A tyrosine sat at one edge of the site, in the short loop joining a helix to a strand. It belonged to our target, UDP-N-acetylglucosamine kinase from Bacilli, and facing it was an 84-residue minibinder.

The target's sequence was: MTEALISRLSDQGYNLVIEGTGRTTDVPIQTATMLQSKGYETKMYVTAVPKIESYLGTIERYETMYADDPMTARATPKQAHDIVVKNLPTNLETLHKTGLFSDIRLYNREGVKLYSSLETPSISPKETLERELNRKVSGKEIQPTLERIEQKMVQNQHQETSEFKVIQQKMESLQPPTPPIPKTPKLPGI

The starting binder's sequence was: MPFVFFLFRKRGDRPVDVLLMPADGKTDRPYVRIMRDPDRPDVIRATVIDPRGDARPFTADEDDNEDAFIDAVERAAAELRRRQ

Folding the sequences together gives this model.
């Protein structure tokens, strides 16, 4: 299906942007090889985010799709996400070594260029990607994302999922310790 | 999530950088963005984009008829190319 669309559009000379996750190397290599035979230049741009933000993004995407159409929404299992993220730096190094891409770039979430193989052709993108994937994210940085996802999960009535418990536990761990309780009763509904 | 964008440009065309930069008109040629949602592998979305912003993007999702889907995408791309 996708290959037929790419084949038809490339026969007409249209510029193409193909989005993927980098889960495999064989498909990108086959596509780049075929398009180069048709006179295309091939480049690869990667958005690099810390692992926790990547995982939270999968939850948010699912909840957004669920709100639009519950019957077609599909969750990404955490184990499947973690495998892709674990393998991505090695896959990117493999793609770099093929020489098929005139430039491989890494960008962070703010749009800052972290790496370009054209600028540093002897340096693999692997270590730069590993650095960003493993970056520790401050509570200040991650709190708005956690709150936004929590709100979507409540709207979708998903409070009884294991993912919601993970979100709640993470938000709780970012709060300062509660002072000792005075003798007066607490107000309901925090 | 990390996304990998594969940019395929016909040699001699201006680069297509619009996905990772604000739209500023650095490319003036239409392109087709092909999205495959990794969580919905049976759904393919194609968007025909005017990088200048003069025309609305044309978006199509695949339906039961592969040829009709591809023809609609090609027609939209050809129409935009003709206007350039």
């Amino acid at each position: 299906m996708t290959e037929a669309l790419i084949s038809r559009l490339s026969d007409q000379g249209y510029n193409l942007v193909i989005e993927g996750t980098g889960r495999t190397t064989d498909v990108p290599i086959q596509t780049a090889t075929m398009l180069q035979s048709k006179g295309y230049e091939t480049k690869m741009y990667v958005t690099a985010v810390p692992k926790i933000e990547s995982y939270l993004g999968t939850i948010e995407r699912y909840e957004t799709m669920y709100a639009d159409d519950p019957m077609t929404a599909r969750a990404t299992p955490k184990q499947a996400h973690d495998i892709v993220v674990k393998n991505l730096p090695t896959n990117l190094e493999t793609l770099h070594k093929t020489g098929l891409f005139s430039d491989i770039r890494l960008y962070n979430r703010e749009g800052v260029k972290l790496y370009s193989s054209l600028e540093t052709p002897s340096i693999s993108p692997k270590e730069t990607l590993e650095r960003e994937l493993n970056r520790k994210v401050s509570g200040k940085e991650i709190q708005p994302t956690l709150e936004r996802i929590e709100q979507k999960m409540v709207q979708n009535q998903h409070q009884e999922t294991s993912e919601f418990k993970v979100i709640q536990q993470k938000m709780e761990s970012l709060q300062p310790p509660t002072p000792p309780i005075p003798k007066t009763p607490k107000l309901p509904g925090i | 999530m990390p996304f990998v964008f594969f940019l395929f440009r016909k040699r001699g065309d201006r680069p297509v950088d619009v996905l990772l930069m604000p739209a500023d008109g650095k490319t003036d040629r239409p392109y087709v963005r092909i999205m495959r949602d990794p969580d919905r592998p049976d759904v393919i979305r194609a968007t025909v984009i005017d990088p200048r912003g003069d025309a609305r993007p044309f978006t199509a999702d695949e339906d039961d008829n592969e040829d009709a889907f591809i023809d609609a995408v090609e027609r939209a791309a050809a129409e935009l190319r003709r206007r350039q």

All structures and binding effects here were computed, not measured. At the start, the binder's first strand ran between two target strands, pairing with both through its backbone. Its second strand paired along target Asn15 to Glu19, and its helix lay against target Leu5, Arg8 and that tyrosine, Tyr14.

The A77T mutant's affinity was estimated to be far lower than that of the starting design. Ala77, on the binder's helix, had rested against target Tyr14, and with threonine there the binder could not be placed reliably. A branched side chain may have been too bulky for the spot, and threonine also suits helices less well.

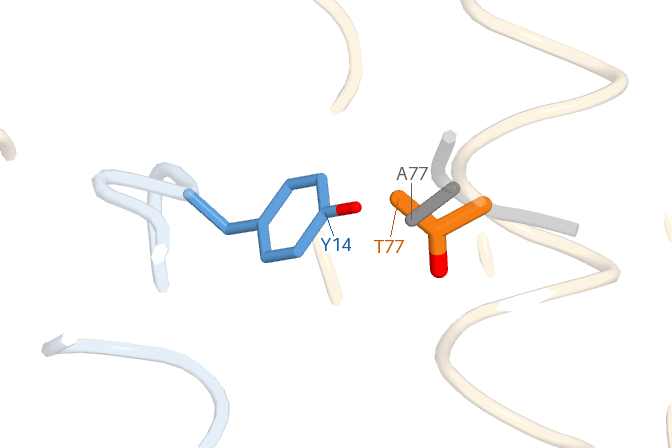
A77T is shown beside target Tyr14, with the old side chain gray, the new one orange and the target blue. These views use one predicted model apiece and draw its polar contacts as dashes; the discussion ignores those that don't recur across predictions.

When we introduced F69W, we saw much looser predicted binding. Phe69, also on the binder's helix, had leaned on target Leu5. The mutant gave no trustworthy complex, so crowding by the larger ring was only a plausible explanation.

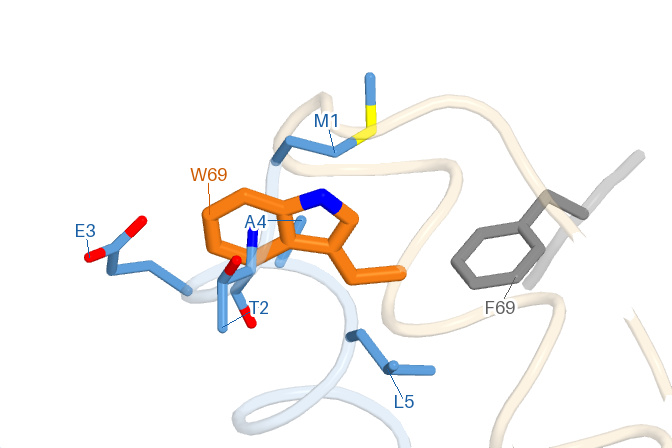
F69W is laid onto the earlier design's pose, beside target Met1 through Leu5.

R36T strengthened modelled binding and was carried forward. In the binder's second strand, arginine and threonine alike only grazed target Thr2 and Glu19. Elsewhere, binder Pro38 gained target Arg23, binder Phe69 traded target Leu5 for Met1, and binder Asp13 lost its hydrogen bond to target Asn15. These contacts did not clearly explain the gain.

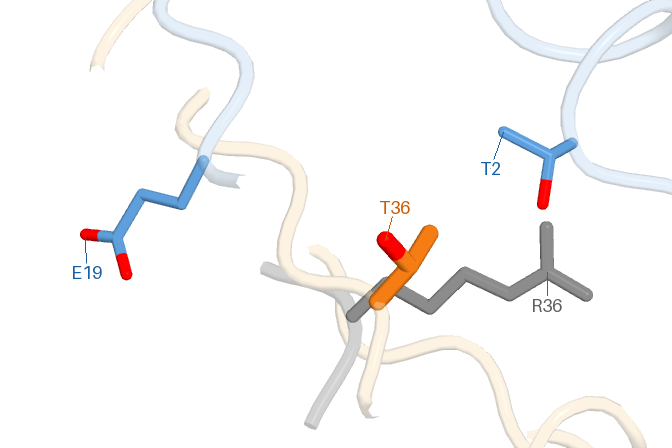
R36T is shown with target Thr2 and Glu19.

The model suggested that L20A+M21N+D71I+E74K left affinity far lower than before. The two binder loop residues had no stable target partners, but Asp71 and Glu74 on the helix had both formed salt bridges with target Arg8. No dependable pose emerged. Removing both acids and adding a positive charge near an arginine was a likely cause, though no change was isolated.

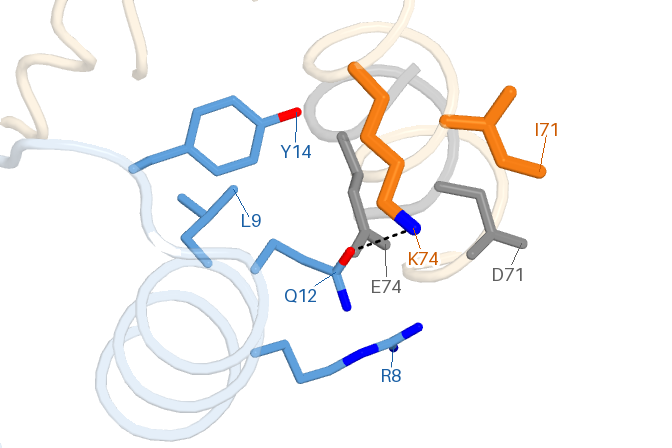
E74K and D71I are shown with target Arg8, Leu9, Gln12 and Tyr14.

Under D61G, predicted affinity hardly moved, and the change was not kept. This binder loop position only brushed target Met1 with or without its side chain, so it seemed to contribute little.

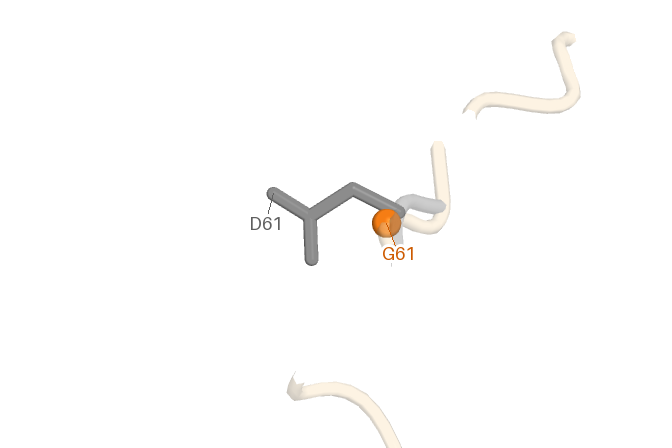
D61G is shown with no target residue near enough to draw.

The L7R+R40F+A78F+R81F mutant's affinity was estimated to be lower than that of the best design so far. Binder Leu7 had nestled among target Val17, Lys43 and Tyr45, pairing with the Lys43 backbone, and arginine kept none of this. Binder Phe81 still touched target Tyr14 but lost the hydrogen bond to Gln12, while binder positions 40 and 78 kept their partners, target Arg74 and Tyr14. A charge in the tightly packed strand may have cost the most.

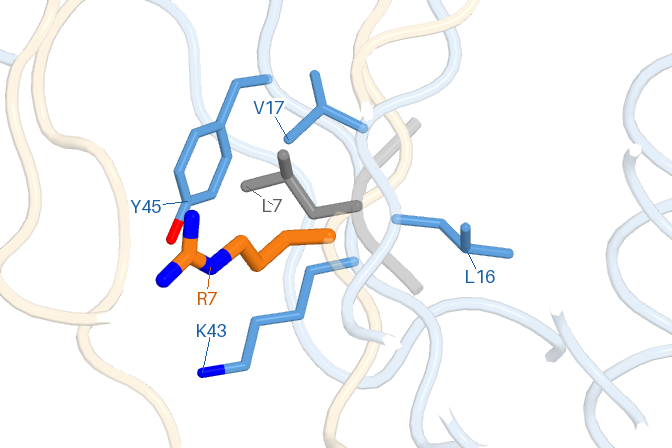
L7R is shown with target Leu16, Val17, Lys43 and Tyr45.

With E66L introduced, we saw much looser computed binding. Glu66, on the binder's helix, had both touched target Met1 and hydrogen-bonded to its backbone. Leucine kept only the packing, and binder Phe69 and Val73 lost target Met1 and Leu9, respectively. The polar bond probably helped seat the helix.

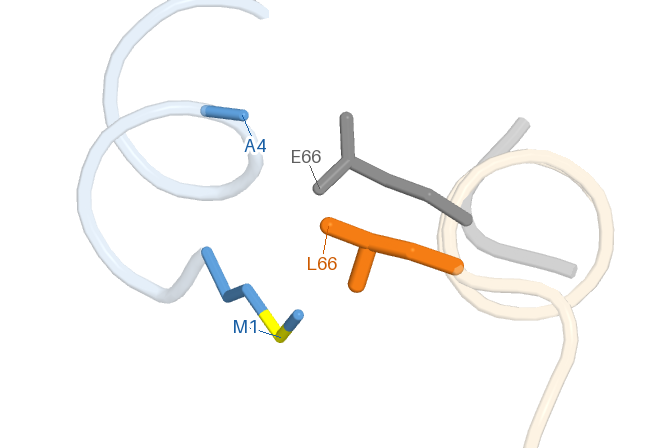
E66L is shown with target Met1 and Ala4.

E74D strengthened predicted binding and joined R36T in the best design so far. Binder Glu74 had formed a salt bridge with target Arg8, whereas the shorter aspartate lay against target Tyr14 and hydrogen-bonded to it. Binder Ile44 and Phe69 also picked up target Leu5. Shortening the acid apparently let the helix settle more snugly, which outweighed the lost bridge.

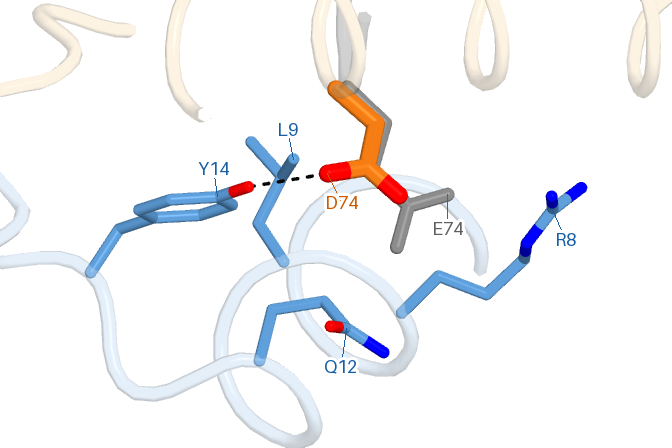
E74D is shown with target Arg8, Leu9, Gln12 and Tyr14.

The model suggested that D39E left affinity about where it was, so it was set aside. Either acid in this binder loop touched and hydrogen-bonded to target Thr76, and the loop seemed to absorb the extra length.

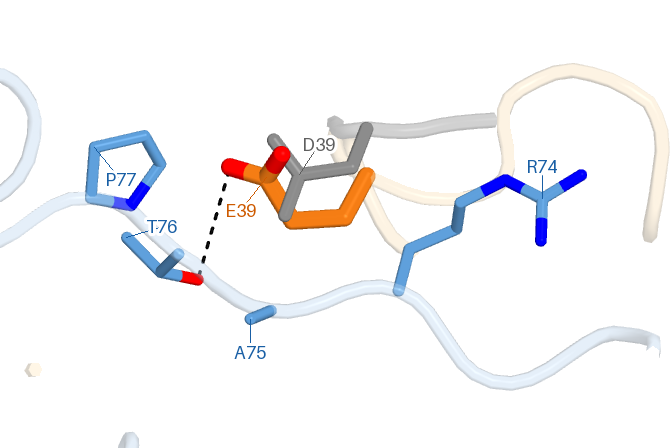
D39E is shown with target Arg74 through Pro77.

Under F5V+K10L+D39V, predicted affinity moved upward, and all three changes were kept. The pose shifted. Binder Phe5 had paired with the backbone of target Tyr45, but Val5 paired with target Leu16 and Ile18, and binder Pro2 moved from target Leu88 to Tyr40 and Glu41. The new pairings implied that the first strand now ran through the site in the opposite direction.

In the binder's loops, position 10 left target Asn15, Lys38 and Tyr40 for Ser54 and Val85, while position 39 left target Thr76 for Met65 and Arg74. Nonpolar side chains may have favored these new surroundings, but no single change could take the credit.

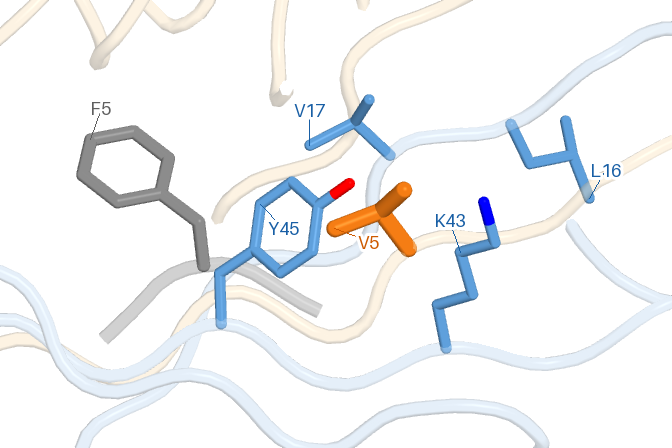
F5V is shown with target Leu16, Val17, Lys43 and Tyr45, with the old binder laid onto the new pose.

The L7H+F8V+R11L+T36Q mutant's affinity was estimated to be higher than that of the best design so far, which it replaced. In the binder's first strand, His7 gave up leucine's packing for a hydrogen bond to target Thr47. Binder Val8 stayed against target Met44 and Val46, shedding the ring's other packing and adding Leu88. Both positions kept their backbone pairing.

Binder Arg11 had sat near target Arg61, positive beside positive. Leucine removed that repulsion and reached target Thr21, His81 and Val84, while binder position 36 still only grazed target Thr2. The charge relief was an appealing explanation, though it was never tested alone.

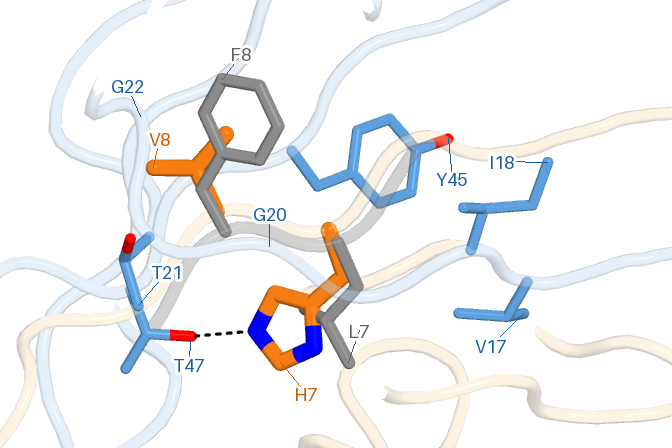
F8V and L7H are shown with target residues including Ile18, Gly20, Tyr45 and Thr47.

When we introduced F3K, we saw much looser predicted binding. Lysine preserved the binder strand's backbone bonds to target Asn15 and Leu16 but lost the ring's packing against Asn15. Backbone pairing alone seemed insufficient here, perhaps because a flat, nonpolar side chain sheltered it better.

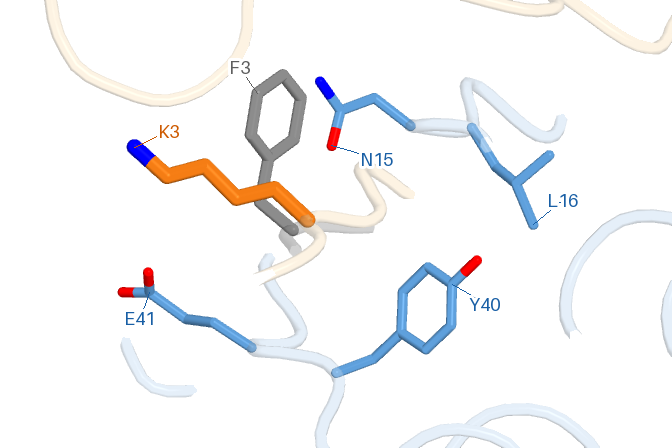
F3K is shown with target Asn15, Leu16, Tyr40 and Glu41.

M1Q+V4A+D24E greatly weakened modelled binding. Binder Val4 had filled a largely nonpolar hollow formed by target Leu16, Ile18, Leu35, Tyr40 and Thr42, of which alanine reached only Tyr40. Binder Gln1 gained a hydrogen bond to target Gly39, and binder Glu24 a salt bridge to target Lys43. Those polar additions apparently could not pay for an underfilled pocket.

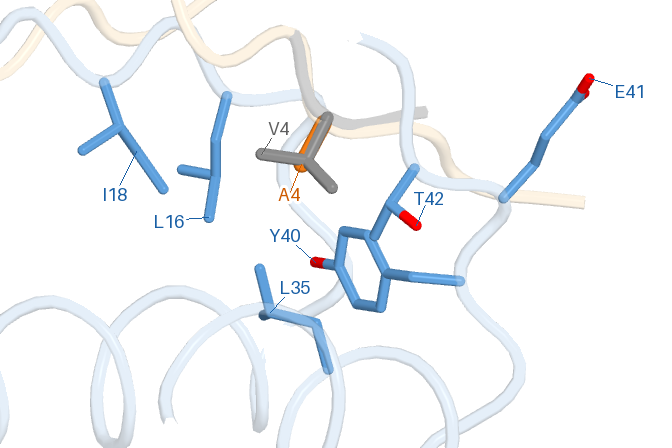
V4A is shown with target Leu16, Ile18, Leu35 and Tyr40 through Thr42.

The model suggested that F3R+F6V+D13W+Y31R left affinity far lower than before. It found no convincing arrangement for the complex. Binder Phe6 had been surrounded by target residues including Ile18, Pro28, Met44 and Phe101. The binder's Phe3 and Tyr31 had covered target Asn15, and its Asp13 had bridged to target Arg109. Losing three rings and a salt bridge together left the blame unresolved.

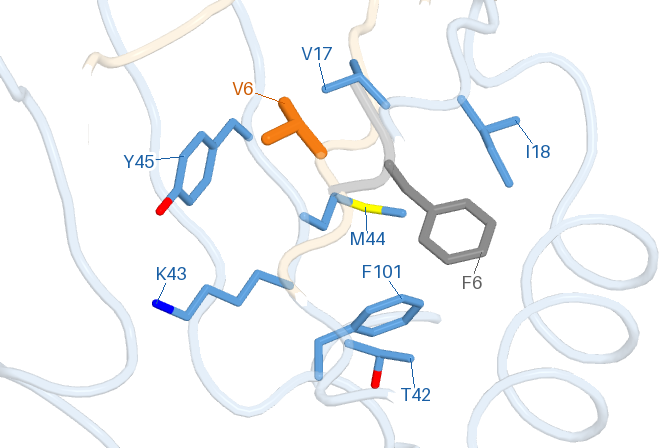
F6V is laid onto the earlier design's pose, among target residues including Ile18, Met44 and Phe101.

Under D13N+D24H+V39A+E66V, computed affinity fell sharply. Neutral Asn13 in the binder lost the salt bridge to target Arg109, and binder Ala39 kept target Met65 but released Arg74. Binder Val66 left target Met1 for Arg8, while binder position 24 had little contact either way. Several losses could have mattered, and the one at 66 echoed E66L.

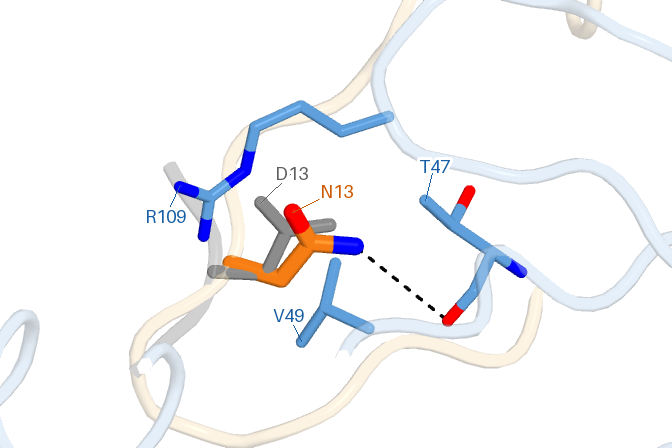
D13N is shown with target Thr47, Val49 and Arg109.

The F3Q+P30V+I34L+E66S mutant's affinity was estimated to be far below that of the best design so far. Binder Val30 gained target Tyr14, and binder Leu34 kept its strand pairing while moving from target Leu5 to Met1 and Leu9. However, binder Gln3 no longer lay against target Asn15, and binder Ser66 lost the bond to target Met1. Earlier single changes made these two losses the likelier causes.

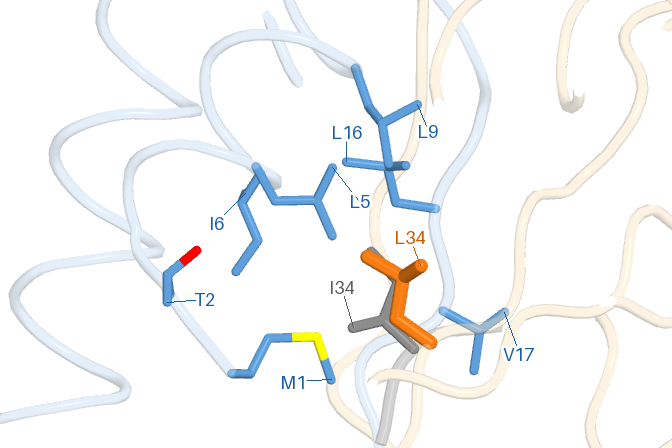
I34L is shown with target residues including Met1, Leu5, Leu9 and Val17.

With M1Q+D13N+R14P+I44L introduced, we saw much looser predicted binding and a shifted pose. Proline at binder position 14 removed a like charge near target Arg109, but binder Asn13 lost the salt bridge there, and both ended up merely skimming target Arg61. Binder Leu44 kept target Met1 but lost Thr2, and binder Gln1 again bonded to target Gly39. Losing the acid while stiffening the loop may have dislodged it.

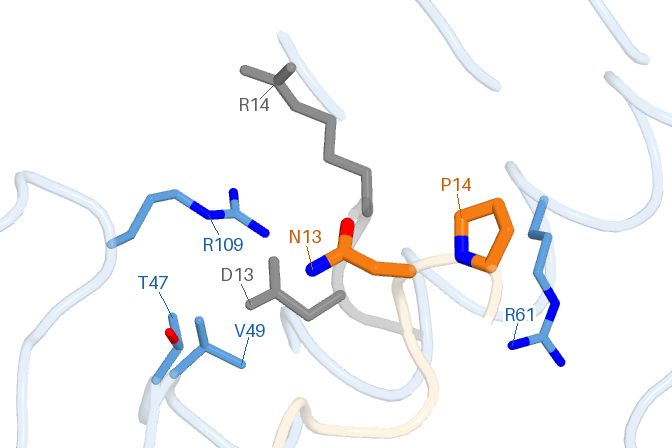
D13N and R14P are shown with target Thr47, Val49, Arg61 and Arg109.

The best design overall carried F5V+L7H+F8V+K10L+R11L+R36Q+D39V+E74D. It was predicted to bind far better than the start, with a confidently modelled interface.

Its sequence was: MPFVVFHVRLLGDRPVDVLLMPADGKTDRPYVRIMQDPVRPDVIRATVIDPRGDARPFTADEDDNEDAFIDAVDRAAAELRRRQ

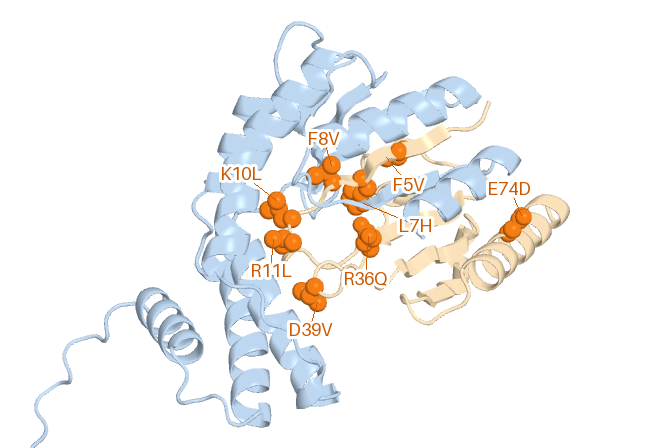
The whole final complex is shown with the target pale blue, the binder pale orange and the side chains that differ from the start as orange spheres.

So what did this target want? The predictions favored a binder strand paired on both sides, along target Leu16 to Gly20 and Glu41 to Thr47, with a second strand alongside. In the final pose, that meant aromatic rings at binder positions 3 and 6, valines at 4, 5 and 8, and a hydrogen-bonding histidine at 7. The favored binder loops had nonpolar residues at 10, 11 and 39, and an acid at 13 facing target Arg109, though most of this evidence came from grouped changes.

On the binder's helix, single changes pointed to glutamate at 66 for target Met1, phenylalanine at 69 for target Leu5, and aspartate at 74 and a small alanine at 77 for target Tyr14. The predictions went against extra bulk at 69 or 77, charged or polar replacements for the ring at 3, and combinations that shrank the pocket-filling residues at 4 and 6 or stripped away the acids facing target Arg8 and Arg109.